# Substitutions in a nanobody against a LysM protein

A glutamine stands out at this site, set in a loop between a pair of aspartates and a proline, beside strands bearing leucines and phenylalanines. The target is the peptidoglycan-binding LysM protein from Cellvibrionaceae, possibly just one domain of it, and the binder is a nanobody. Every structure and outcome here is a computer prediction, not a measurement.

Target sequence: MLEFSIKPRLCVLSAGEEVCRDTLEVRWSADRARSLCLYRADDDQPLRCWEQATKGSFNFELSARATTRFQLREQGAGEPLGQQDFRVVHEERKYRHPRRNPWSFF

Starting nanobody: QVQLQESGGGLVQPGGSLRLSCAASGRIDRTYSMSWFRQAPGKEREFVATASRSNAIKFYADSVQGRFTVSRDNAKNTVYLQMNSLKPEDTAVYYCAIVKVPQSLSSVEYWGQGTQVTVSS

A model of the two together, with the target as the first chain:
């Protein structure tokens, strides 16, 4: 059994903002020693690796314009052992302002 | 062949600041990162900081977190290390490195020559 978490997991961009900047804390634990690495799903380069460990943690600063997927992968495995997303959500923009009374133009 | 040239080291008082630069020349495989390491007298070389190729991910050794800031200018193939609130314990030779796993000494492909940082009254 492996547990894998990322905190925080959500950023809501306000109008005019394009980049989330956050410090992420990754934590994982397993019921037995494992050798595994943390990756961004779209990047072949590991961010951090652990050798023969039952748990690990890792803090890093992230600048993200879009939802970023992170994976824990065991060396030589074809599929990730765990996956977590840092979600980026844009604040909805209304096309028109609500008006109290259209007749006020008089 | 990749060549790394560090600059910006020197003598500074405790609490002071320095900015290191590392310029890379030659061909650099896009699958590699640029990281800072350091080696204090009588100690093993240790990881300090890295910025990912996209500059989107940055991380630091616990001993420098909050005091050092790493950044990367991909157009110039240069990585920077801003060191603030320097302590005598930060005295070391600082090395730039091209690495596959940012904090892993065993994954280093190229080392720079190093630049001395000395923090002393």

Numbering is sequential along each chain and follows no antibody scheme. At the start, the binder's CDR1 and CDR3 loops meet that glutamine, target Q45, while CDR2 makes backbone hydrogen bonds with target E61 and S63. Each mutant is built from, and compared with, the best design so far, called the incumbent.

## Y to F at position 32, S to T at position 33

Problem: In CDR1, Y32 grazes target Q45 and S33 hydrogen-bonds to it. What follows from making them phenylalanine and threonine?

Solution: Predicted affinity increases, and this mutant becomes the incumbent. F32 still grazes Q45 and T33 keeps the hydrogen bond, while binder Q103 eases off target R48. The contacts do not explain the gain, and this mutant alone cannot apportion the credit.

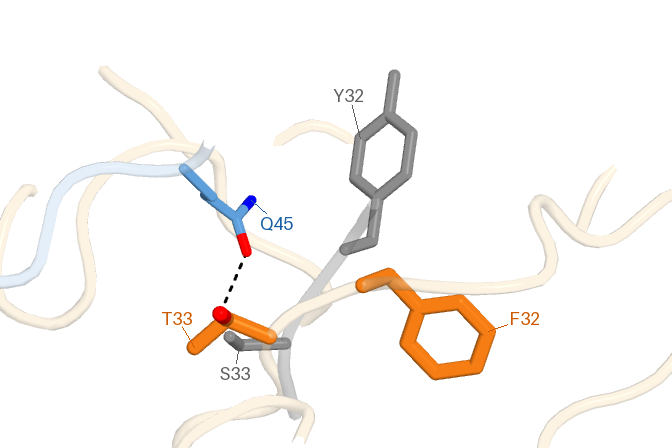
Y to F at position 32 and S to T at position 33 near target Q45, with old side chains gray, new ones orange and target residues blue. The close-ups each come from a single predicted structure, whose polar contacts are dashed; the discussion ignores those that don't recur across predictions.

## S to P at position 54, I to A at position 57

Problem: In CDR2, S54 hydrogen-bonds to target R40, and I57 nestles among target R40, L47, F60, L62 and F70. How do proline and alanine fare?

Solution: The mutant is far less likely to bind, by the model, which finds no reliable placement for it. Proline removes a hydroxyl and restricts the backbone, while alanine removes hydrophobic bulk. Either could be responsible.

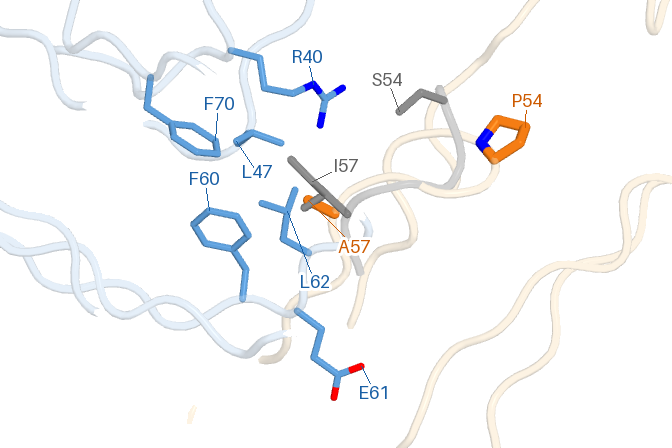
S to P at position 54 and I to A at position 57, with target R40, L47, F60, L62 and F70.

## R to F at position 53

Problem: R53 in CDR2 forms salt bridges with target D43 and D44, and both hydrogen-bonds to and lies against target Q45. What does phenylalanine do here?

Solution: The substitution is predicted to be harmful. F53 makes no lasting contact with the target, probably because an uncharged ring offers little to an acidic loop.

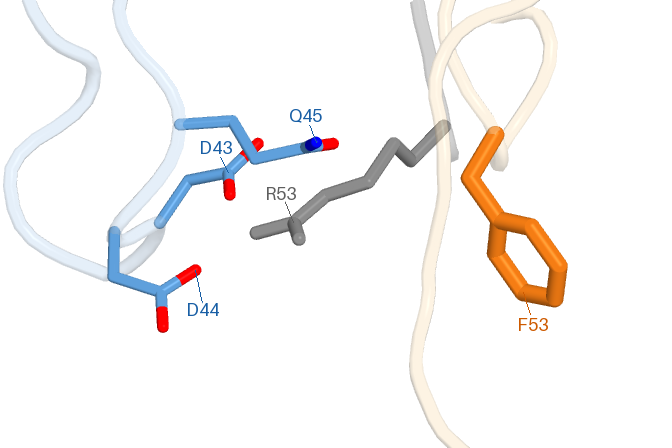
R to F at position 53, with target D43, D44 and Q45.

## I to S at position 57

Problem: Binder I57 occupies the largely hydrophobic patch around target L47, F60 and L62. What happens with serine alone?

Solution: Predicted affinity is far lower, and the modelled docking becomes uncertain. A small polar side chain presumably leaves the patch unfilled.

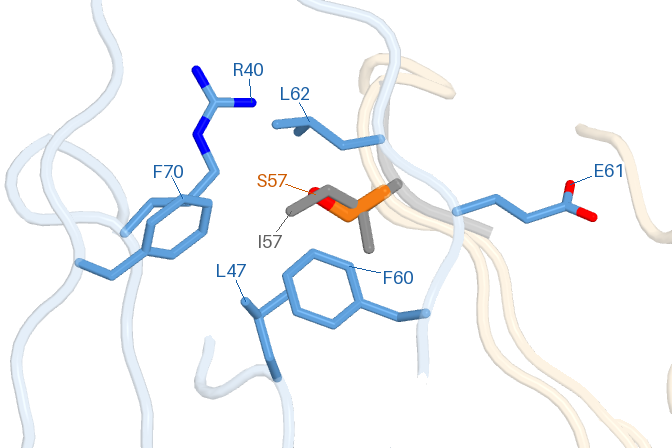
I to S at position 57, with target R40, L47, F60, L62 and F70.

## I to H at position 57

Problem: How does the larger histidine compare with I57 against that same patch?

Solution: This mutant is expected to be a much weaker binder, again without a dependable orientation. Bulk alone seems insufficient, since a flat, polar ring is a poor stand-in for a branched hydrocarbon.

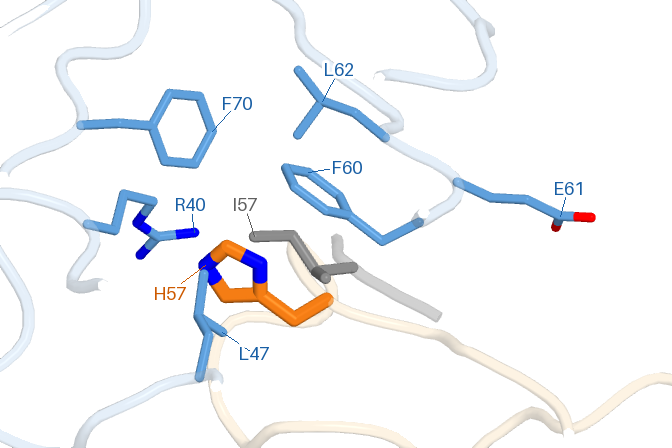
I to H at position 57, laid onto the earlier design's pose, with target R40, L47, F60, L62 and F70.

## S to E at position 54

Problem: Binder S54 hydrogen-bonds to the positively charged target R40. What does a negative glutamate change?

Solution: Predicted affinity is about the same, so the incumbent stays. E54 forms no persistent target contact, and binder R53 now lies near the like-charged R40. The serine's hydrogen bond appears dispensable, and an opposite charge nearby does not guarantee a salt bridge.

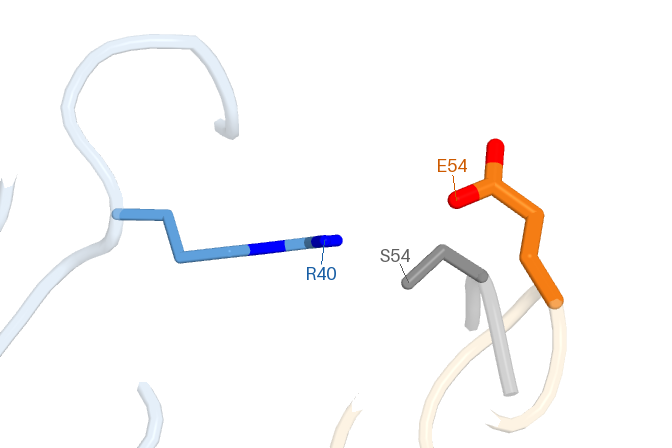
S to E at position 54, with target R40.

## K to L at position 100

Problem: K100 in CDR3 only brushes target Q45 and P46. What is the effect of leucine?

Solution: Predicted affinity decreases. L100 makes a backbone hydrogen bond to Q45, which needs no particular side chain. The contacts leave the decline unexplained.

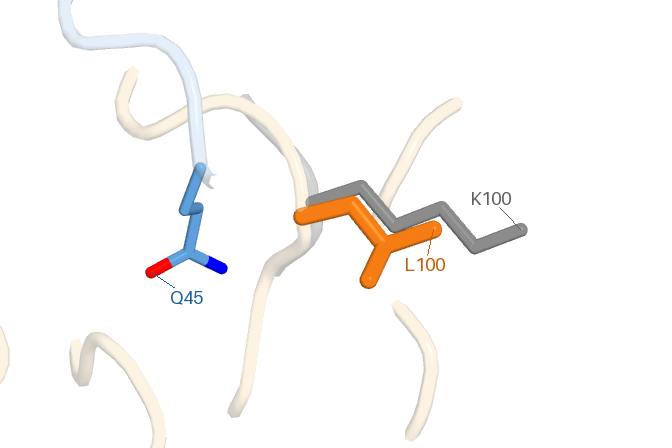
K to L at position 100, with target Q45.

## S to T at position 52

Problem: S52 in CDR2 has no consistent contact with the target. Does threonine's extra methyl group matter?

Solution: The substitution is predicted to be helpful and is carried forward. T52 lightly touches target L47, while binder V101 loses contact with target C49. The methyl may extend the hydrophobic contact or steady CDR2, though so light a touch is thin evidence.

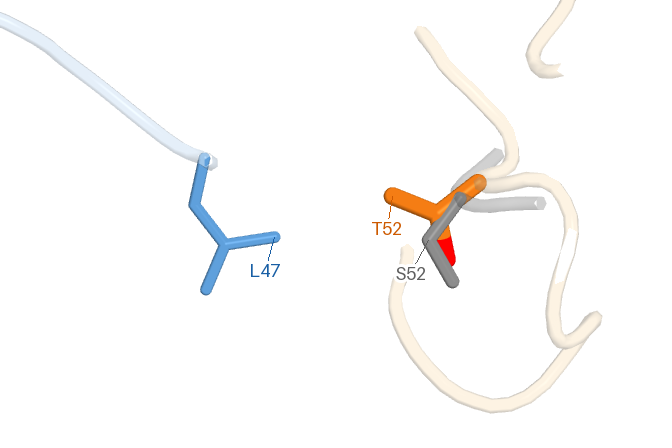
S to T at position 52, with target L47.

## F to W at position 59

Problem: F59 in CDR2 rests against target F58 and F60. How does the larger tryptophan fare?

Solution: The model rates this mutant less likely to bind. W59 keeps those contacts and reaches target L47, and binder V101 regains target C49. However, binder R53 loses its salt bridges to target D43 and D44 and its packing against Q45. The larger ring may shift the binder at the acidic loop's expense.

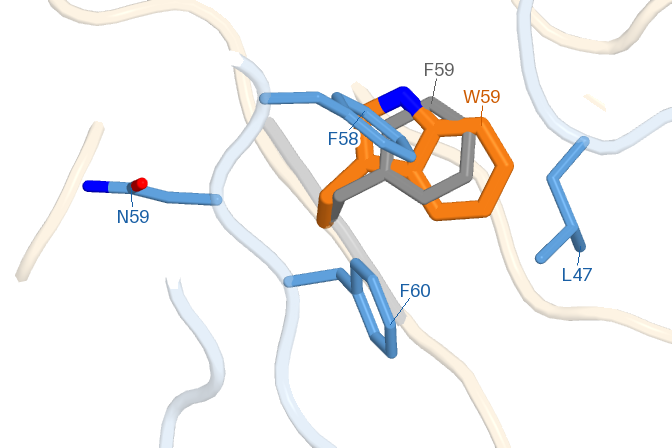
F to W at position 59, with target L47, F58, N59 and F60.

## I to S at position 57, alongside T52

Problem: In the incumbent, now carrying T52, I57 still meets target R40, L47, F60, L62 and F70. What does serine do in this setting?

Solution: Predicted affinity falls steeply. S57 retains only F60, and binder S54 loses its bond to R40. Binder V101 touches target C49 and binder Q103 hydrogen-bonds to target R48, but these additions apparently cannot make up for the vacated patch.

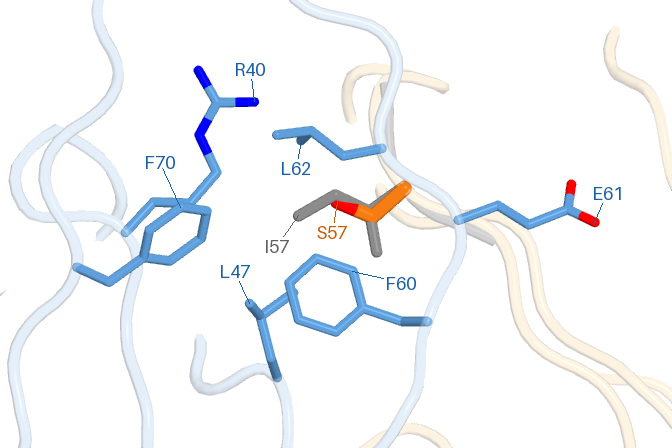
I to S at position 57, with target R40, L47, F60, L62 and F70.

## F to K at position 32, Q to E at position 103

Problem: Binder F32 has no stable target contact by now, and Q103 in CDR3 skims target R48 and F58. What comes of putting charges at both positions?

Solution: The pair is predicted to be very harmful, and the model cannot place the binder with confidence. The sparse original contacts do not explain this. Lysine might disturb the binder's own loop packing, but neither substitution can be singled out.

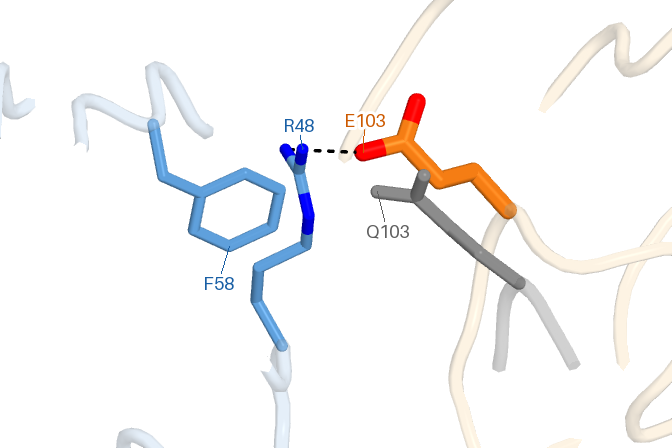
Q to E at position 103, with target R48 and F58.

## F to L at position 59

Problem: Binder F59 lies against target F58 and F60. What if leucine replaces the ring?

Solution: The substitution is predicted to be harmless but no improvement, and it is not kept. L59 touches both phenylalanines, and binder Y60, in the framework, gains contact with target E61. An aromatic ring seems unnecessary here.

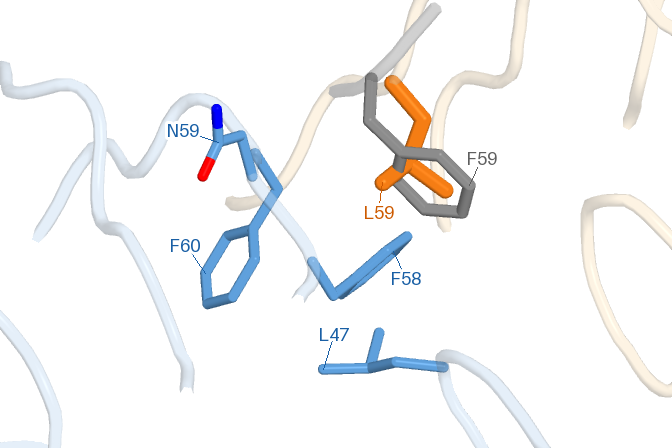
F to L at position 59, with target L47, F58, N59 and F60.

## F to I at position 59

Problem: What about isoleucine, leucine's isomer, where binder F59 meets target F58 and F60?

Solution: This mutant is expected to be a stronger binder and takes over as incumbent. Of the pair, I59 touches only F58, and binder Y60 meets target E61. Leucine also allowed that Y60 contact, so it cannot explain the gain alone. Isoleucine branches next to the backbone, which may favor an extended shape in this part of CDR2.

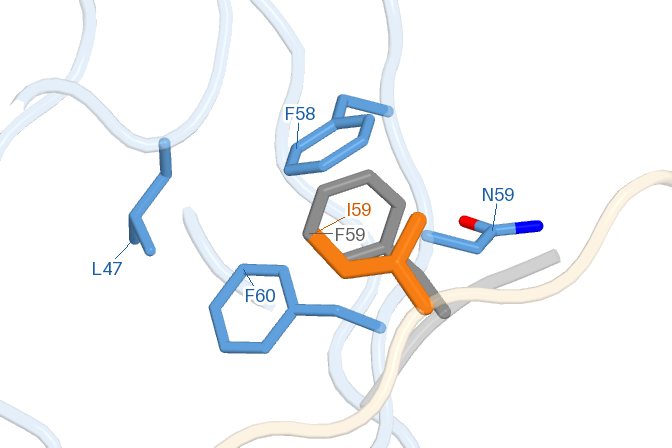
F to I at position 59, with target L47, F58, N59 and F60.

## T to S at position 33

Problem: Binder T33 hydrogen-bonds to target Q45. What does returning to serine do?

Solution: Predicted affinity is lower. S33 keeps the hydrogen bond, but binder R53 no longer lies against Q45. This isolates a benefit of threonine in the current design, perhaps because its methyl helps organize the side chains around Q45.

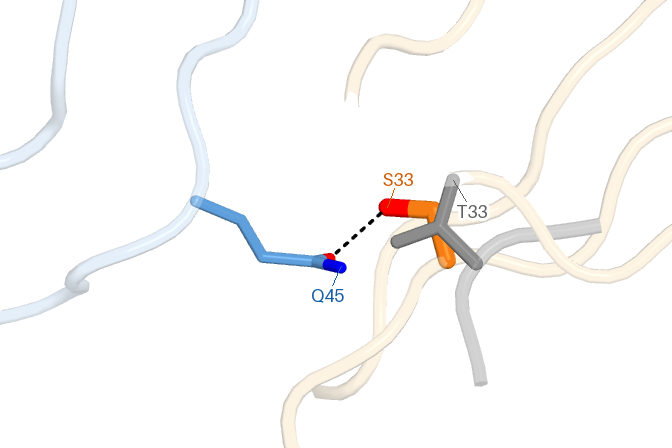
T to S at position 33, with target Q45.

## Q to F at position 103

Problem: Binder Q103 makes only glancing contact with target R48 and F58. How does phenylalanine compare?

Solution: A weaker binder is expected. F103 settles against both residues, but binder R53 loses its packing with target Q45. As with tryptophan at position 59, added bulk may trade away a better fit elsewhere.

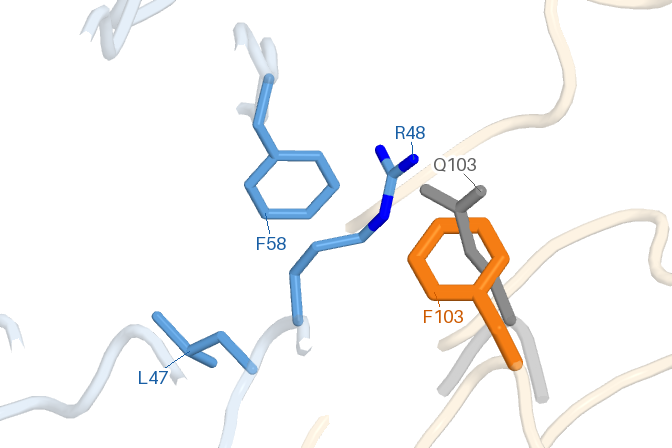
Q to F at position 103, with target L47, R48 and F58.

## K to G at position 100

Problem: Binder K100 just reaches target Q45 and P46. What happens when glycine removes the side chain?

Solution: Predicted affinity hardly moves, and the incumbent stands. G100 makes the same backbone hydrogen bond to Q45 as leucine did. Lysine's charge therefore seems unneeded, and leucine's penalty may come from its own shape or hydrophobicity.

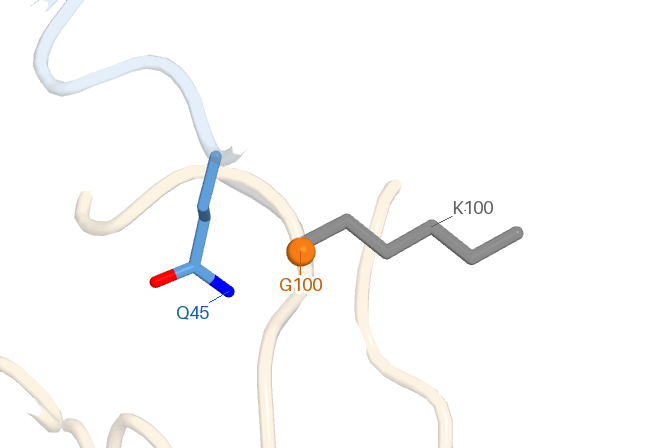
K to G at position 100, with target Q45.

## P to F at position 102, Q to D at position 103

Problem: In CDR3, P102 sits against target L47 while Q103 grazes target R48 and F58. What do phenylalanine and aspartate do together?

Solution: The mutant is much less likely to bind, by the model, and has no trustworthy docked structure. Losing proline could loosen CDR3, or the new ring or charge could fit poorly. These effects cannot be separated.

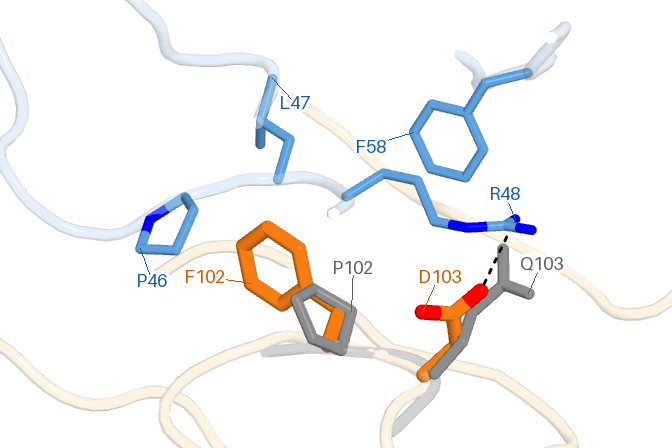
P to F at position 102 and Q to D at position 103, with target P46, L47, R48 and F58.

## What the target wants from a binder

The best design carries Y to F at position 32, S to T at position 33, S to T at position 52 and F to I at position 59. Its predicted affinity is far higher than the starting nanobody's, and its interface is modelled with confidence.

Final nanobody: QVQLQESGGGLVQPGGSLRLSCAASGRIDRTFTMSWFRQAPGKEREFVATATRSNAIKIYADSVQGRFTVSRDNAKNTVYLQMNSLKPEDTAVYYCAIVKVPQSLSSVEYWGQGTQVTVSS

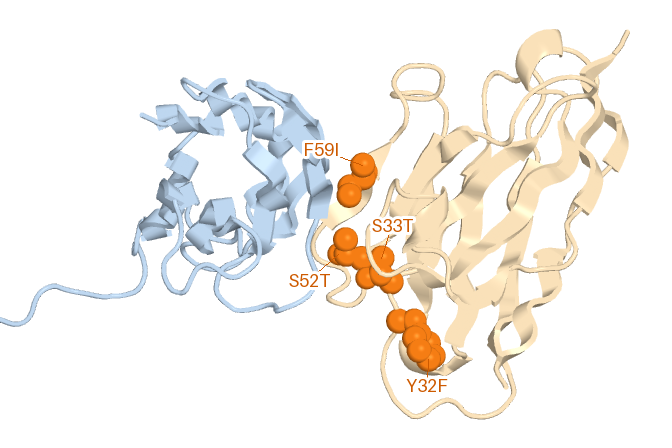
The final complex, with the target pale blue, the binder pale orange and side chains that differ from the start as orange spheres.

The predictions favor a branched hydrophobic side chain at binder position 57, against target R40, L47, F60 and L62, with isoleucine far ahead of serine or histidine. They favor arginine at position 53 for target D43 and D44, and threonine at position 33 for target Q45. Threonine is also preferred at position 52, and isoleucine at position 59, beside target F58.

Backbone hydrogen bonds complete the modelled interface, joining binder A56, K58 and V99 to target S63, E61 and Q45 respectively. Binder V101 and P102 cover target P46 and L47.

Position 54 tolerates glutamate, and position 100 tolerates glycine but not leucine. The predictions disfavor large rings that add local contacts while loosening R53's hold, as at positions 59 and 103. They also counsel caution with acids at position 103, though these appear only in paired substitutions. Overall, they favor modest changes in shape that preserve both the hydrophobic anchor and the grip on the acidic loop.